# Mutating a minibinder against an anti-sigma factor antagonist

The target was an anti-sigma factor antagonist from Streptosporangiales. Its binding site was a mostly helical surface that mixed hydrophobic, polar and charged side chains.

Target sequence: MRLDCRRLADGVVIGVAGELDASSADDLETYVGRVWQPGRPLILDLGGLTFMDSTGLHVLLRVHGEVRRQGGRLHLAAVQDLPARLLQITEVWDALSIHPSAEAAIANLSEPPPPRLRRLMGERPPERR

Starting minibinder, 92 residues: SNVRTVRFKNLELLVLFIFILKYLEIEERRFRGPVDIEDVVRRLREYAKRHGEKVSFEKISDRTYEMYDNGKLVMTIIQESDNELHVIYHPQ

In silico complex, binder last:
């Protein structure tokens, strides 16, 4: 797995390439802790992410929770077919802020966050604007 | 009802769904499929160890467990029937 960082005026974009699984998931979490500033937006550009398993998803959601606890927002960008299928089959897609590109994610930094889905599979997602 | 029921295909996905409720702070879910709460909790412990999650489980009854994170109650796990598990996340 390869990681790179691009700083924004407010927040950071982390590019993730390769596979997110048991062998790489801790490296992602460590990298986020190193480069992301608490309270700021975090964009993960997943355009190079070709595979993600349940271990990778677990760590991704742990990052989401930690970023939110520290006053930031996690955005995902450019999610590819196999990782997207895992997010859909686990029914977390609508609870995450997902964008077609890093540029789209940057443009949407002022958009309200998705609501917390306290009953994920029993609640209709709010309409997106 | 706002409490959605989800059919799970295997226990590995069920275990992942339970931790998803924790991380997304989803208050409640019902899971439909053959379950034995002792087997589910055993798998939850193994999963937590594998992923470095610092959680513990307390047996409340033959059909109810509580999950604790850093000494605080975060989830209640209830076997409603041989084919339904009810999971409640407790907001912090």
């Amino acid at each position: 797995m390869r990681l790179d960082c691009r700083r924004l005026a407010d927040g950071v974009v982390i590019g993730v390439a390769g596979e997110l699984d048991a062998s790489s998931a801790d490296d992602l979490e460590t990298y986020v802790g190193r480069v992301w500033q608490p309270g700021r937006p975090l964009i993960l550009d997943l355009g190079g992410l070709t595979f993600m398993d349940s271990t990778g998803l677990h760590v991704l959601l742990r990052v989401h929770g930690e970023v939110r606890r520290q006053g930031g927002r996690l955005h995902l960008a450019a999610v590819q077919d196999l990782p997207a299928r895992l997010l859909q089959i686990t029914e977390v897609w609508d609870a995450l802020s997902i964008h077609p590109s890093a540029e789209a994610a940057i443009a949407n930094l002022s958009e309200p966050p998705p609501p917390r889905l306290r009953r994920l599979m029993g609640e209709r997602p709010p309409e997106r604007r | 009802s706002n409490v959605r029921t989800v059919r799970f295909k295997n226990l590995e996905l069920l275990v992942l769904f339970i931790f998803i409720l924790k991380y997304l702070e989803i208050e409640e879910r019902r899971f439909r499929g053959p379950v034995d709460i002792e087997d589910v909790v055993r798998r939850l412990r193994e999963y937590a160890k594998r992923h470095g999650e610092k959680v513990s489980f307390e047996k409340i009854s033959d059909r109810t467990y509580e999950m604790y994170d850093n000494g605080k109650l975060v989830m209640t796990i209830i076997q409603e029937s041989d084919n339904e598990l009810h999971v409640i996340y407790h907001p912090q």

All structures and binding changes here were computational predictions, not laboratory observations.

At the outset, the binder's first helix lay against target residues including Leu61, Thr90 and Val92, and its second helix reached target Thr55 and His58. Each mutant was made from the best design so far, called the working design, and compared with it.

## 1. Binder position 23

Leucine in place of Tyr23 was predicted to boost binding greatly. Tyrosine had touched target His58, Leu61 and Arg62 and hydrogen-bonded to the histidine. Leucine kept those neighbors without the bond, suggesting that the rigid ring had cost more in fit than its hydroxyl repaid. This mutant became the working design.

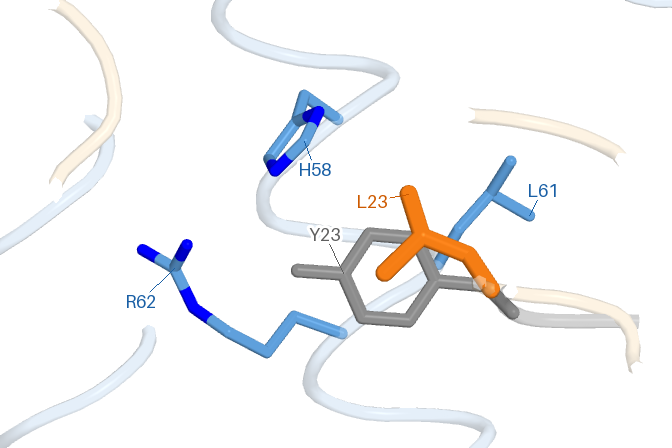
Leucine (orange) in place of Tyr23 (gray), beside target His58, Leu61 and Arg62 (blue). Dashes in these pictures mark polar contacts in a single prediction; the text counts only contacts that most of the models share.

## 2. Binder positions 16, 27 and 29

Valine in place of Leu16, glutamine in place of Glu27 and glutamate in place of Arg29 were together predicted to leave binding about the same. The pose shifted, with Val16 still against target Ser54. Gln27 gained a backbone hydrogen bond with target Arg118, and Glu29 a salt bridge with target Arg119. These partners lay in the target's tail, whose likely flexibility may have limited their value. The mutations were dropped.

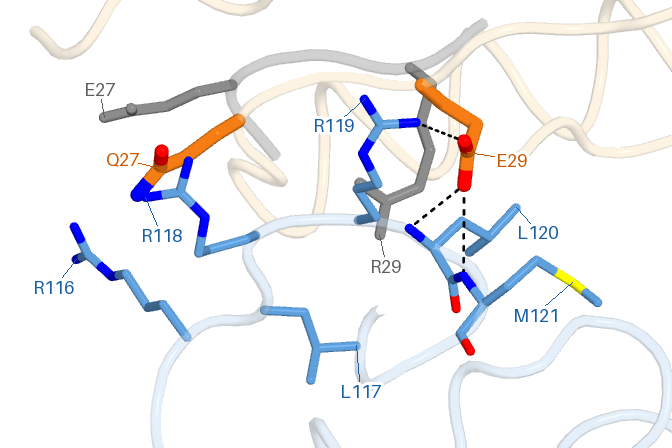
Glutamine in place of Glu27 and glutamate in place of Arg29, with target Arg116 through Met121.

## 3. Binder positions 23 and 27

With tyrosine in place of Leu23 and proline in place of Glu27, the mutant was predicted to bind far worse. In an altered pose, Tyr23 regained its hydrogen bond to target His58, while Pro27 lost touch with target Arg118. Undoing the first mutation probably explained much of the decline, though proline may have contributed. Neither change was kept.

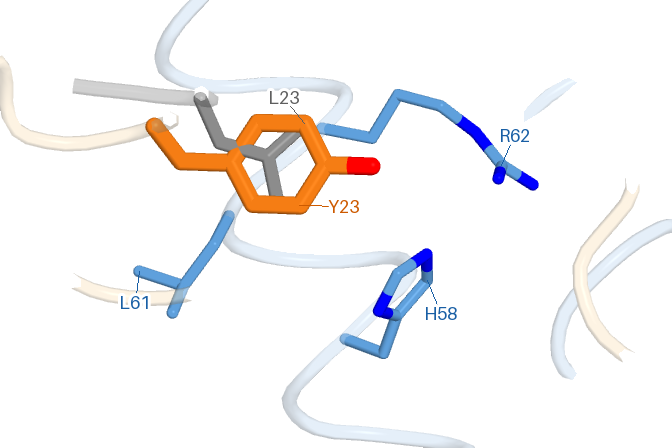
Tyrosine in place of Leu23, near target His58, Leu61 and Arg62.

## 4. Binder positions 17, 23 and 51

Methionine in place of Phe17, methionine in place of Leu23 and asparagine in place of His51 were predicted to be helpful as a set. Met17 still met target Thr90, and Met23 held target His58 and Leu61 but left Arg62. Asn51 gave up target Thr55 while retaining His58 and a backbone hydrogen bond with Arg62. The binder moved, bringing its Leu16 onto target Thr90. Flexible methionines may have let the helix settle, but no mutation could be credited alone. All three entered the working design.

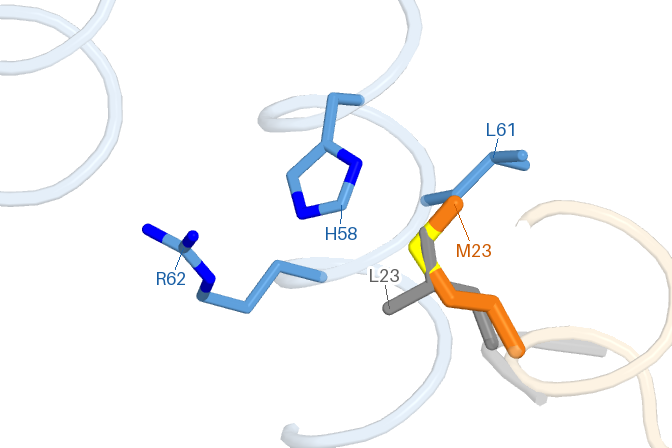
Methionine in place of Leu23, with target His58, Leu61 and Arg62.

## 5. Binder positions 16 and 20

A mutant with isoleucine in place of Leu16 and alanine in place of Ile20 was predicted to bind better. Ile16 preserved contact with target Ser54 and Thr90. Ile20 had pressed against target Leu61, Thr90 and Val92, whereas alanine only grazed Leu61 and Val92. As the binder repositioned, its Met17, Phe19 and Met23 reached target Glu91, His58 and Arg62, respectively. The smaller residue perhaps made room for its neighbors to engage, although its effect was not isolated. Both mutations were carried forward.

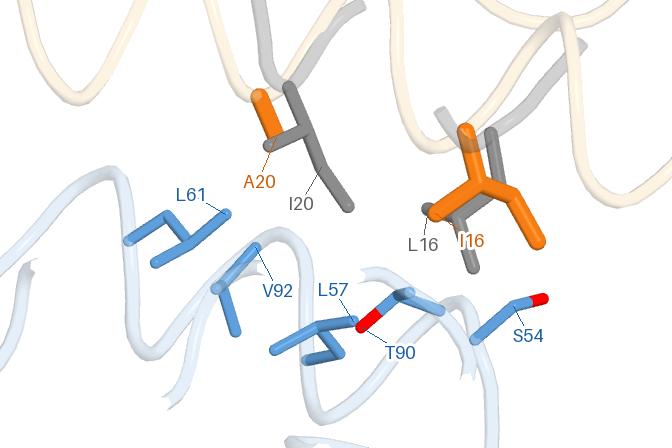
Isoleucine in place of Leu16 and alanine in place of Ile20, facing target Ser54, Leu61, Thr90 and Val92.

## 6. Binder position 19

Leucine in place of Phe19 was predicted to diminish binding sharply. Phenylalanine had rested against target His58, which leucine scarcely reached. The pose changed, and binder Leu13, Ile16 and Met17 lost target Ile89, Thr90 and Glu91, respectively, although Ile16 found other partners. A flat aromatic ring packs well against histidine and may have steadied the whole helix. Phe19 stayed.

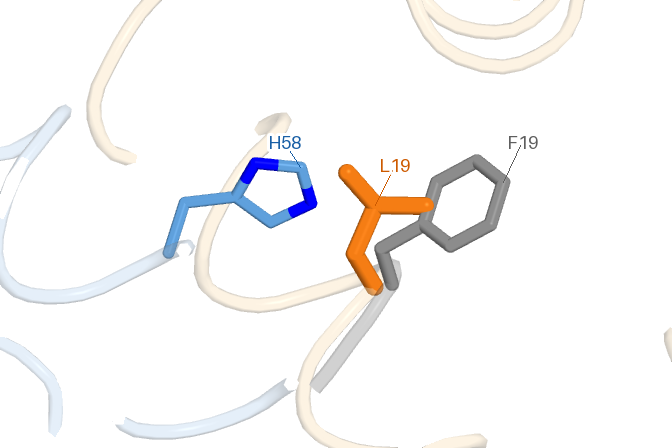
Leucine in place of Phe19 beside target His58, with the old binder overlaid on the new pose.

## 7. Binder positions 16, 20 and 25

Combining valine in place of Ile16, phenylalanine in place of Ala20 and glycine in place of Glu25 was predicted to be harmful. Phe20 spread across target Leu57, His58, Leu61, Thr90 and Val92, but the binder shifted and Val16 lost target Thr90. Glycine also removed the salt bridge to target Arg68. Crowding, the missing charge or both could have been responsible, and the mutant was discarded.

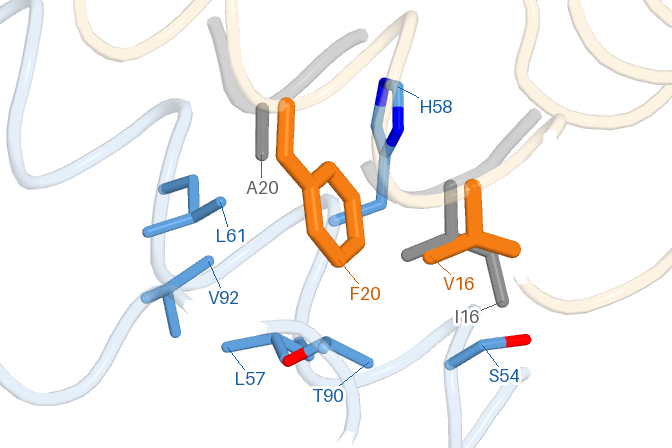
Phenylalanine in place of Ala20 and valine in place of Ile16, with target Ser54, His58, Leu61, Thr90 and Val92.

## 8. Binder position 17

With tyrosine in place of Met17, the design was predicted to bind much worse. Both side chains lay against target Thr90 and Glu91, so the contacts did not explain the difference. The working design retained methionine.

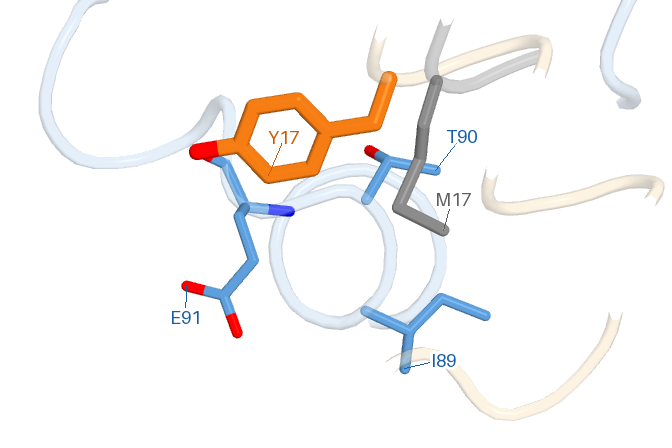
Tyrosine in place of Met17, beside target Ile89, Thr90 and Glu91.

## 9. Binder position 23

Glutamine in place of Met23 was predicted to be harmless but no real help. It still touched target His58 and Leu61 and added hydrogen bonds to the histidine, while losing target Arg62 and a backbone bond to Arg68. A slender, neutral side chain apparently fitted here even when polar. The mutation was not adopted.

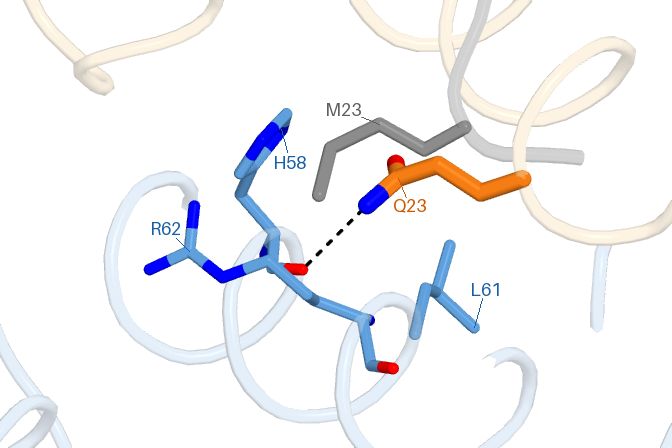
Glutamine in place of Met23, near target His58, Leu61 and Arg62.

## 10. Binder positions 4, 47 and 51

Phenylalanine in place of Arg4, glutamate in place of Tyr47 and leucine in place of Asn51 were jointly predicted to diminish binding. Position 4 lost its salt bridge to target Glu91, position 47 its packing and hydrogen bond with target His58, and position 51 its backbone bond with target Arg62. In the new pose, binder Phe19 also left that histidine. Any of these losses could have mattered, and the set was rejected.

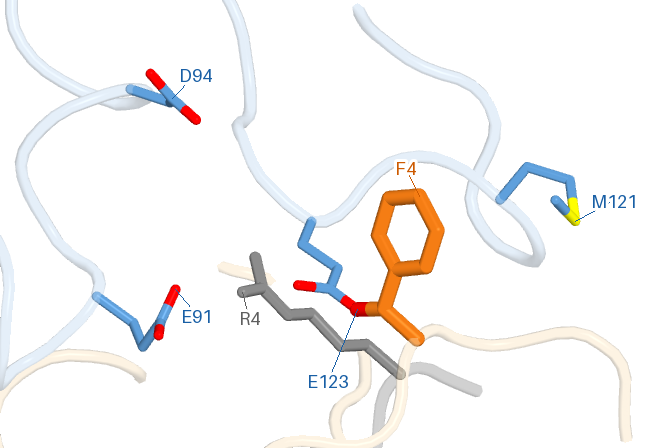
Phenylalanine in place of Arg4, with target Glu91, Asp94, Met121 and Glu123.

## 11. Binder position 53

Asparagine in place of Glu53 was predicted to be harmful. It still hydrogen-bonded to target His58 but no longer packed against it, and the salt bridge to target Arg62 disappeared. The shorter, neutral amide probably lacked the reach and charge to serve both partners. Glu53 remained.

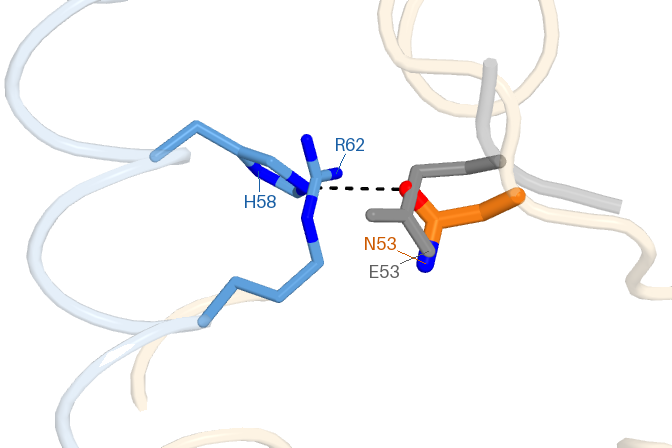
Asparagine in place of Glu53, beside target His58 and Arg62.

## 12. Binder positions 4, 19 and 25

The mutant carrying serine in place of Arg4, proline in place of Phe19 and aspartate in place of Glu25 was predicted to bind worse. Asp25 preserved the salt bridge to target Arg68, but Ser4 lost the one to target Glu91, and Pro19 left target His58. Those losses seemed the likelier causes, especially as proline tends to disrupt helices. Nothing was carried forward.

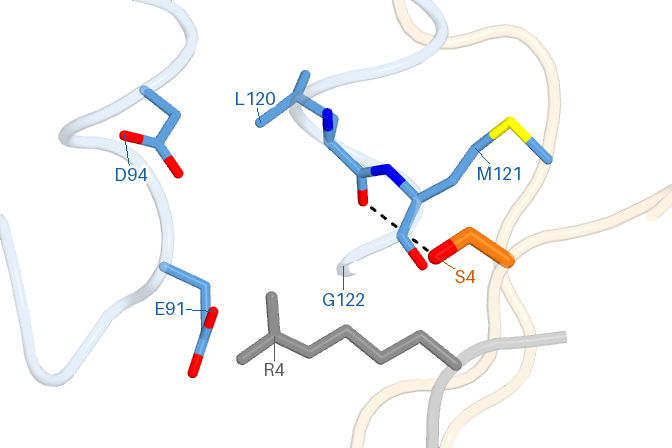
Serine in place of Arg4, with target Glu91, Met121 and Gly122.

## 13. Binder positions 24, 25 and 47

Tyrosine in place of Leu24, alanine in place of Glu25 and asparagine in place of Tyr47 were predicted to be very harmful together. Tyr24 kept target Leu61, His64, Val92 and Ala95 and gained a hydrogen bond to His64. However, positions 24 and 25 both released target Arg68, and Asn47 lacked the hydrogen bond to target His58. The binder also shifted, pulling its Met23 off target His58 and Leu61. The new bond apparently could not offset this, and the working design stood.

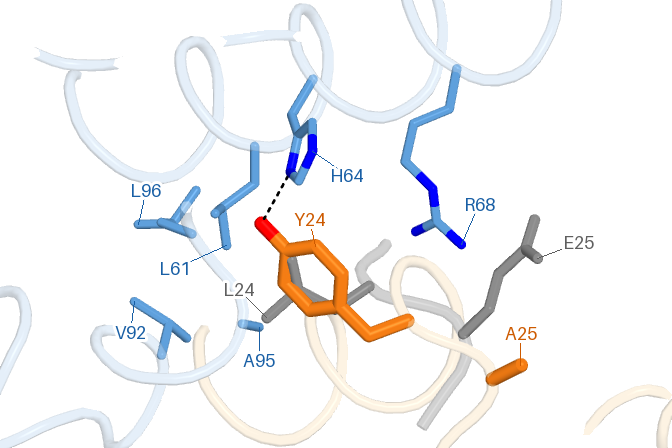
Tyrosine in place of Leu24 and alanine in place of Glu25, near target Leu61, His64, Arg68, Val92 and Ala95.

## 14. Binder position 16

Valine in place of Ile16 was predicted to make little difference to binding. Packing against target Ser54 and Thr90 became glancing, and binder Met23 lost its backbone bond to target Arg68, so neither interaction seemed essential. This also pointed toward the other two mutations as the trouble in mutant 7. Isoleucine was retained.

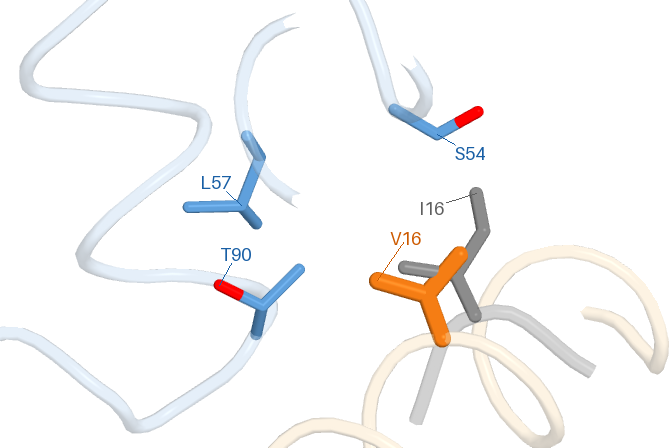
Valine in place of Ile16, with target Ser54, Leu57 and Thr90.

## 15. Binder position 23

Arginine in place of Met23 was predicted to diminish binding. It touched target Leu61 and Arg62, but both it and binder Phe19 lost target His58. Its positive charge sat close to that of target Arg62, making repulsion a plausible cause. The mutation was dropped.

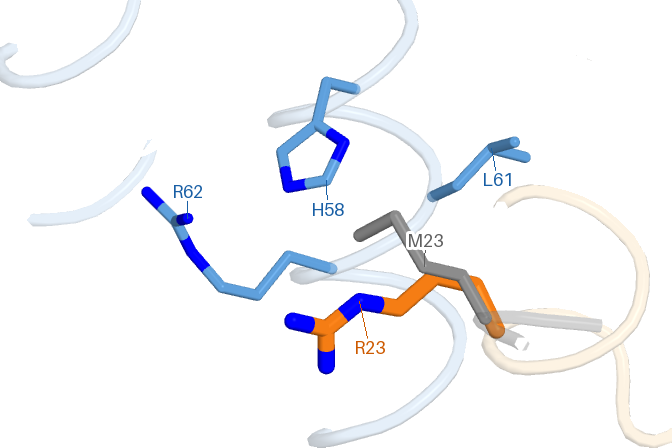
Arginine in place of Met23, beside target His58, Leu61 and Arg62.

## 16. Binder positions 4 and 20

With tyrosine in place of Arg4 and leucine in place of Ala20, the mutant was predicted to bind worse. Tyr4 traded the salt bridge with target Glu91 for contact with Arg124 and Pro125 in the target's tail. Leu20 reached target Leu57, Leu61, Thr90 and Val92, while binder Ile16 lost that threonine. Extra bulk at position 20 again accompanied a decline, but again so did a broken salt bridge. Neither mutation was kept.

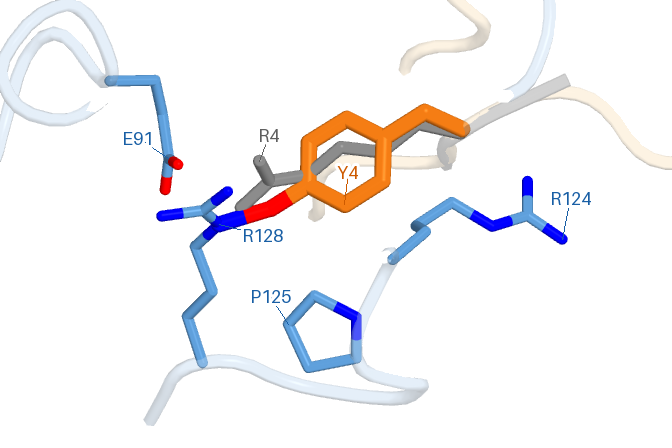
Tyrosine in place of Arg4 with target Glu91, Arg124 and Pro125, the old binder superimposed on the new pose.

## 17. Binder positions 13 and 24

Tryptophan in place of Leu13 and methionine in place of Leu24 were predicted to be harmful as a pair. Trp13 extended beyond target Ile89 to Leu86 and Thr90, and Met24 added target Leu96. Yet binder positions 23 and 24 lost their backbone bonds to target Arg68, and Phe19 left target His58. The longer side chains may have disturbed the surrounding fit, and both leucines stayed.

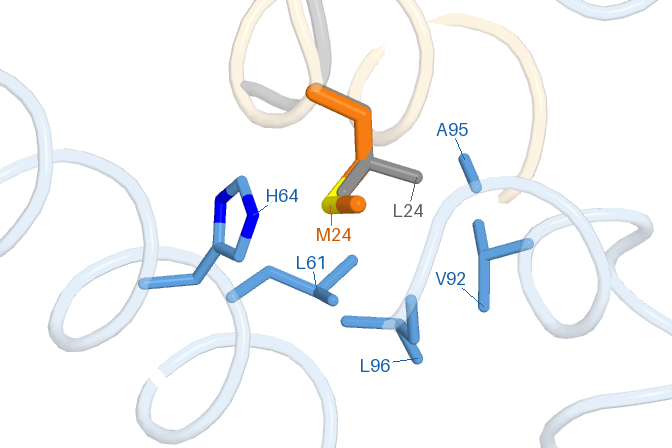
Methionine in place of Leu24 near target Leu61, His64, Val92, Ala95 and Leu96, with the old binder overlaid on the new pose.

## 18. Binder positions 19, 23 and 25

Arginine in place of Phe19, lysine in place of Met23 and tyrosine in place of Glu25 were predicted to diminish binding severely. The binder could not be placed reliably, so its new contacts were unknown. Removing the ring beside target His58 and the acid beside target Arg68, while adding positive charge near target Arg62, may all have contributed. The mutant was set aside.

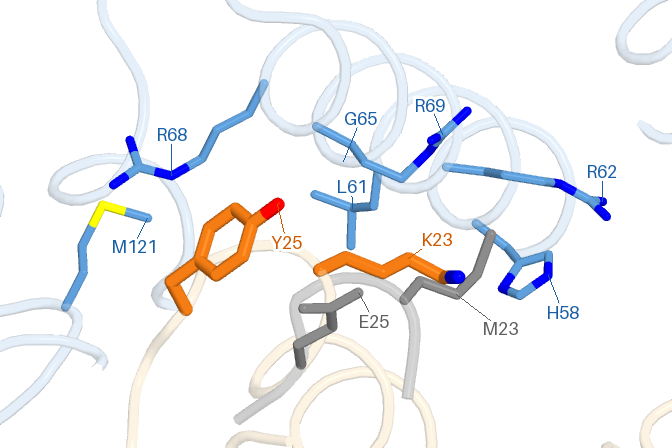
Lysine in place of Met23 and tyrosine in place of Glu25, with target His58, Leu61, Arg62 and Arg68.

## The best design

Mutant 5 was the best overall and was predicted to bind far better than the starting design. It differed from the start by carrying Ile16, Met17, Ala20, Met23 and Asn51.

Final sequence: SNVRTVRFKNLELLVIMIFALKMLEIEERRFRGPVDIEDVVRRLREYAKRNGEKVSFEKISDRTYEMYDNGKLVMTIIQESDNELHVIYHPQ

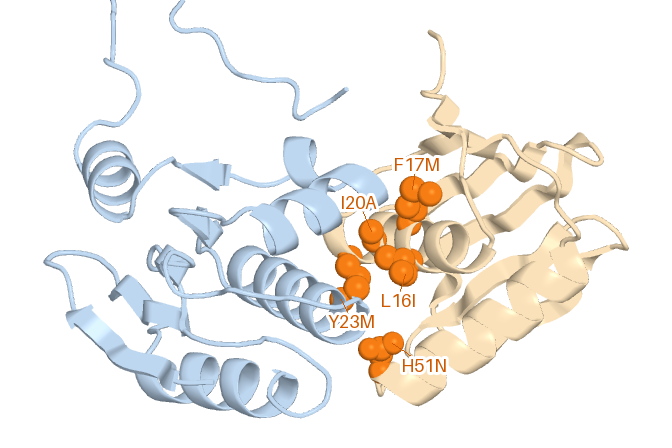
The final complex, with the target pale blue, the binder pale orange and side chains changed from the start as orange spheres.

## What the target wanted from a binder

The predictions favored a first helix with carefully sized side chains. They preferred aromatic Phe19 against target His58, methionine over tyrosine at position 17 beside target Thr90 and Glu91, and a neutral, nonaromatic residue at position 23. Small Ala20 and hydrophobic Leu24 near target Leu61 and Val92 also appeared suitable, though only combined mutations supported them. Binder position 16 accepted isoleucine or valine.

Around that core, the favored design paired opposite charges: binder Arg4 with target Glu91, binder Glu25 with target Arg68, and binder Glu53 with target Arg62. Only the last was tested alone. Binder Tyr47 and Asn51 completed the packing around target His58.

The predictions argued against tyrosine or positive charge at position 23, against losing the ring at position 19 and, less directly, against bulk at position 20. Added contact with the target's tail brought no predicted gain, and broader packing did not compensate when established interactions were lost.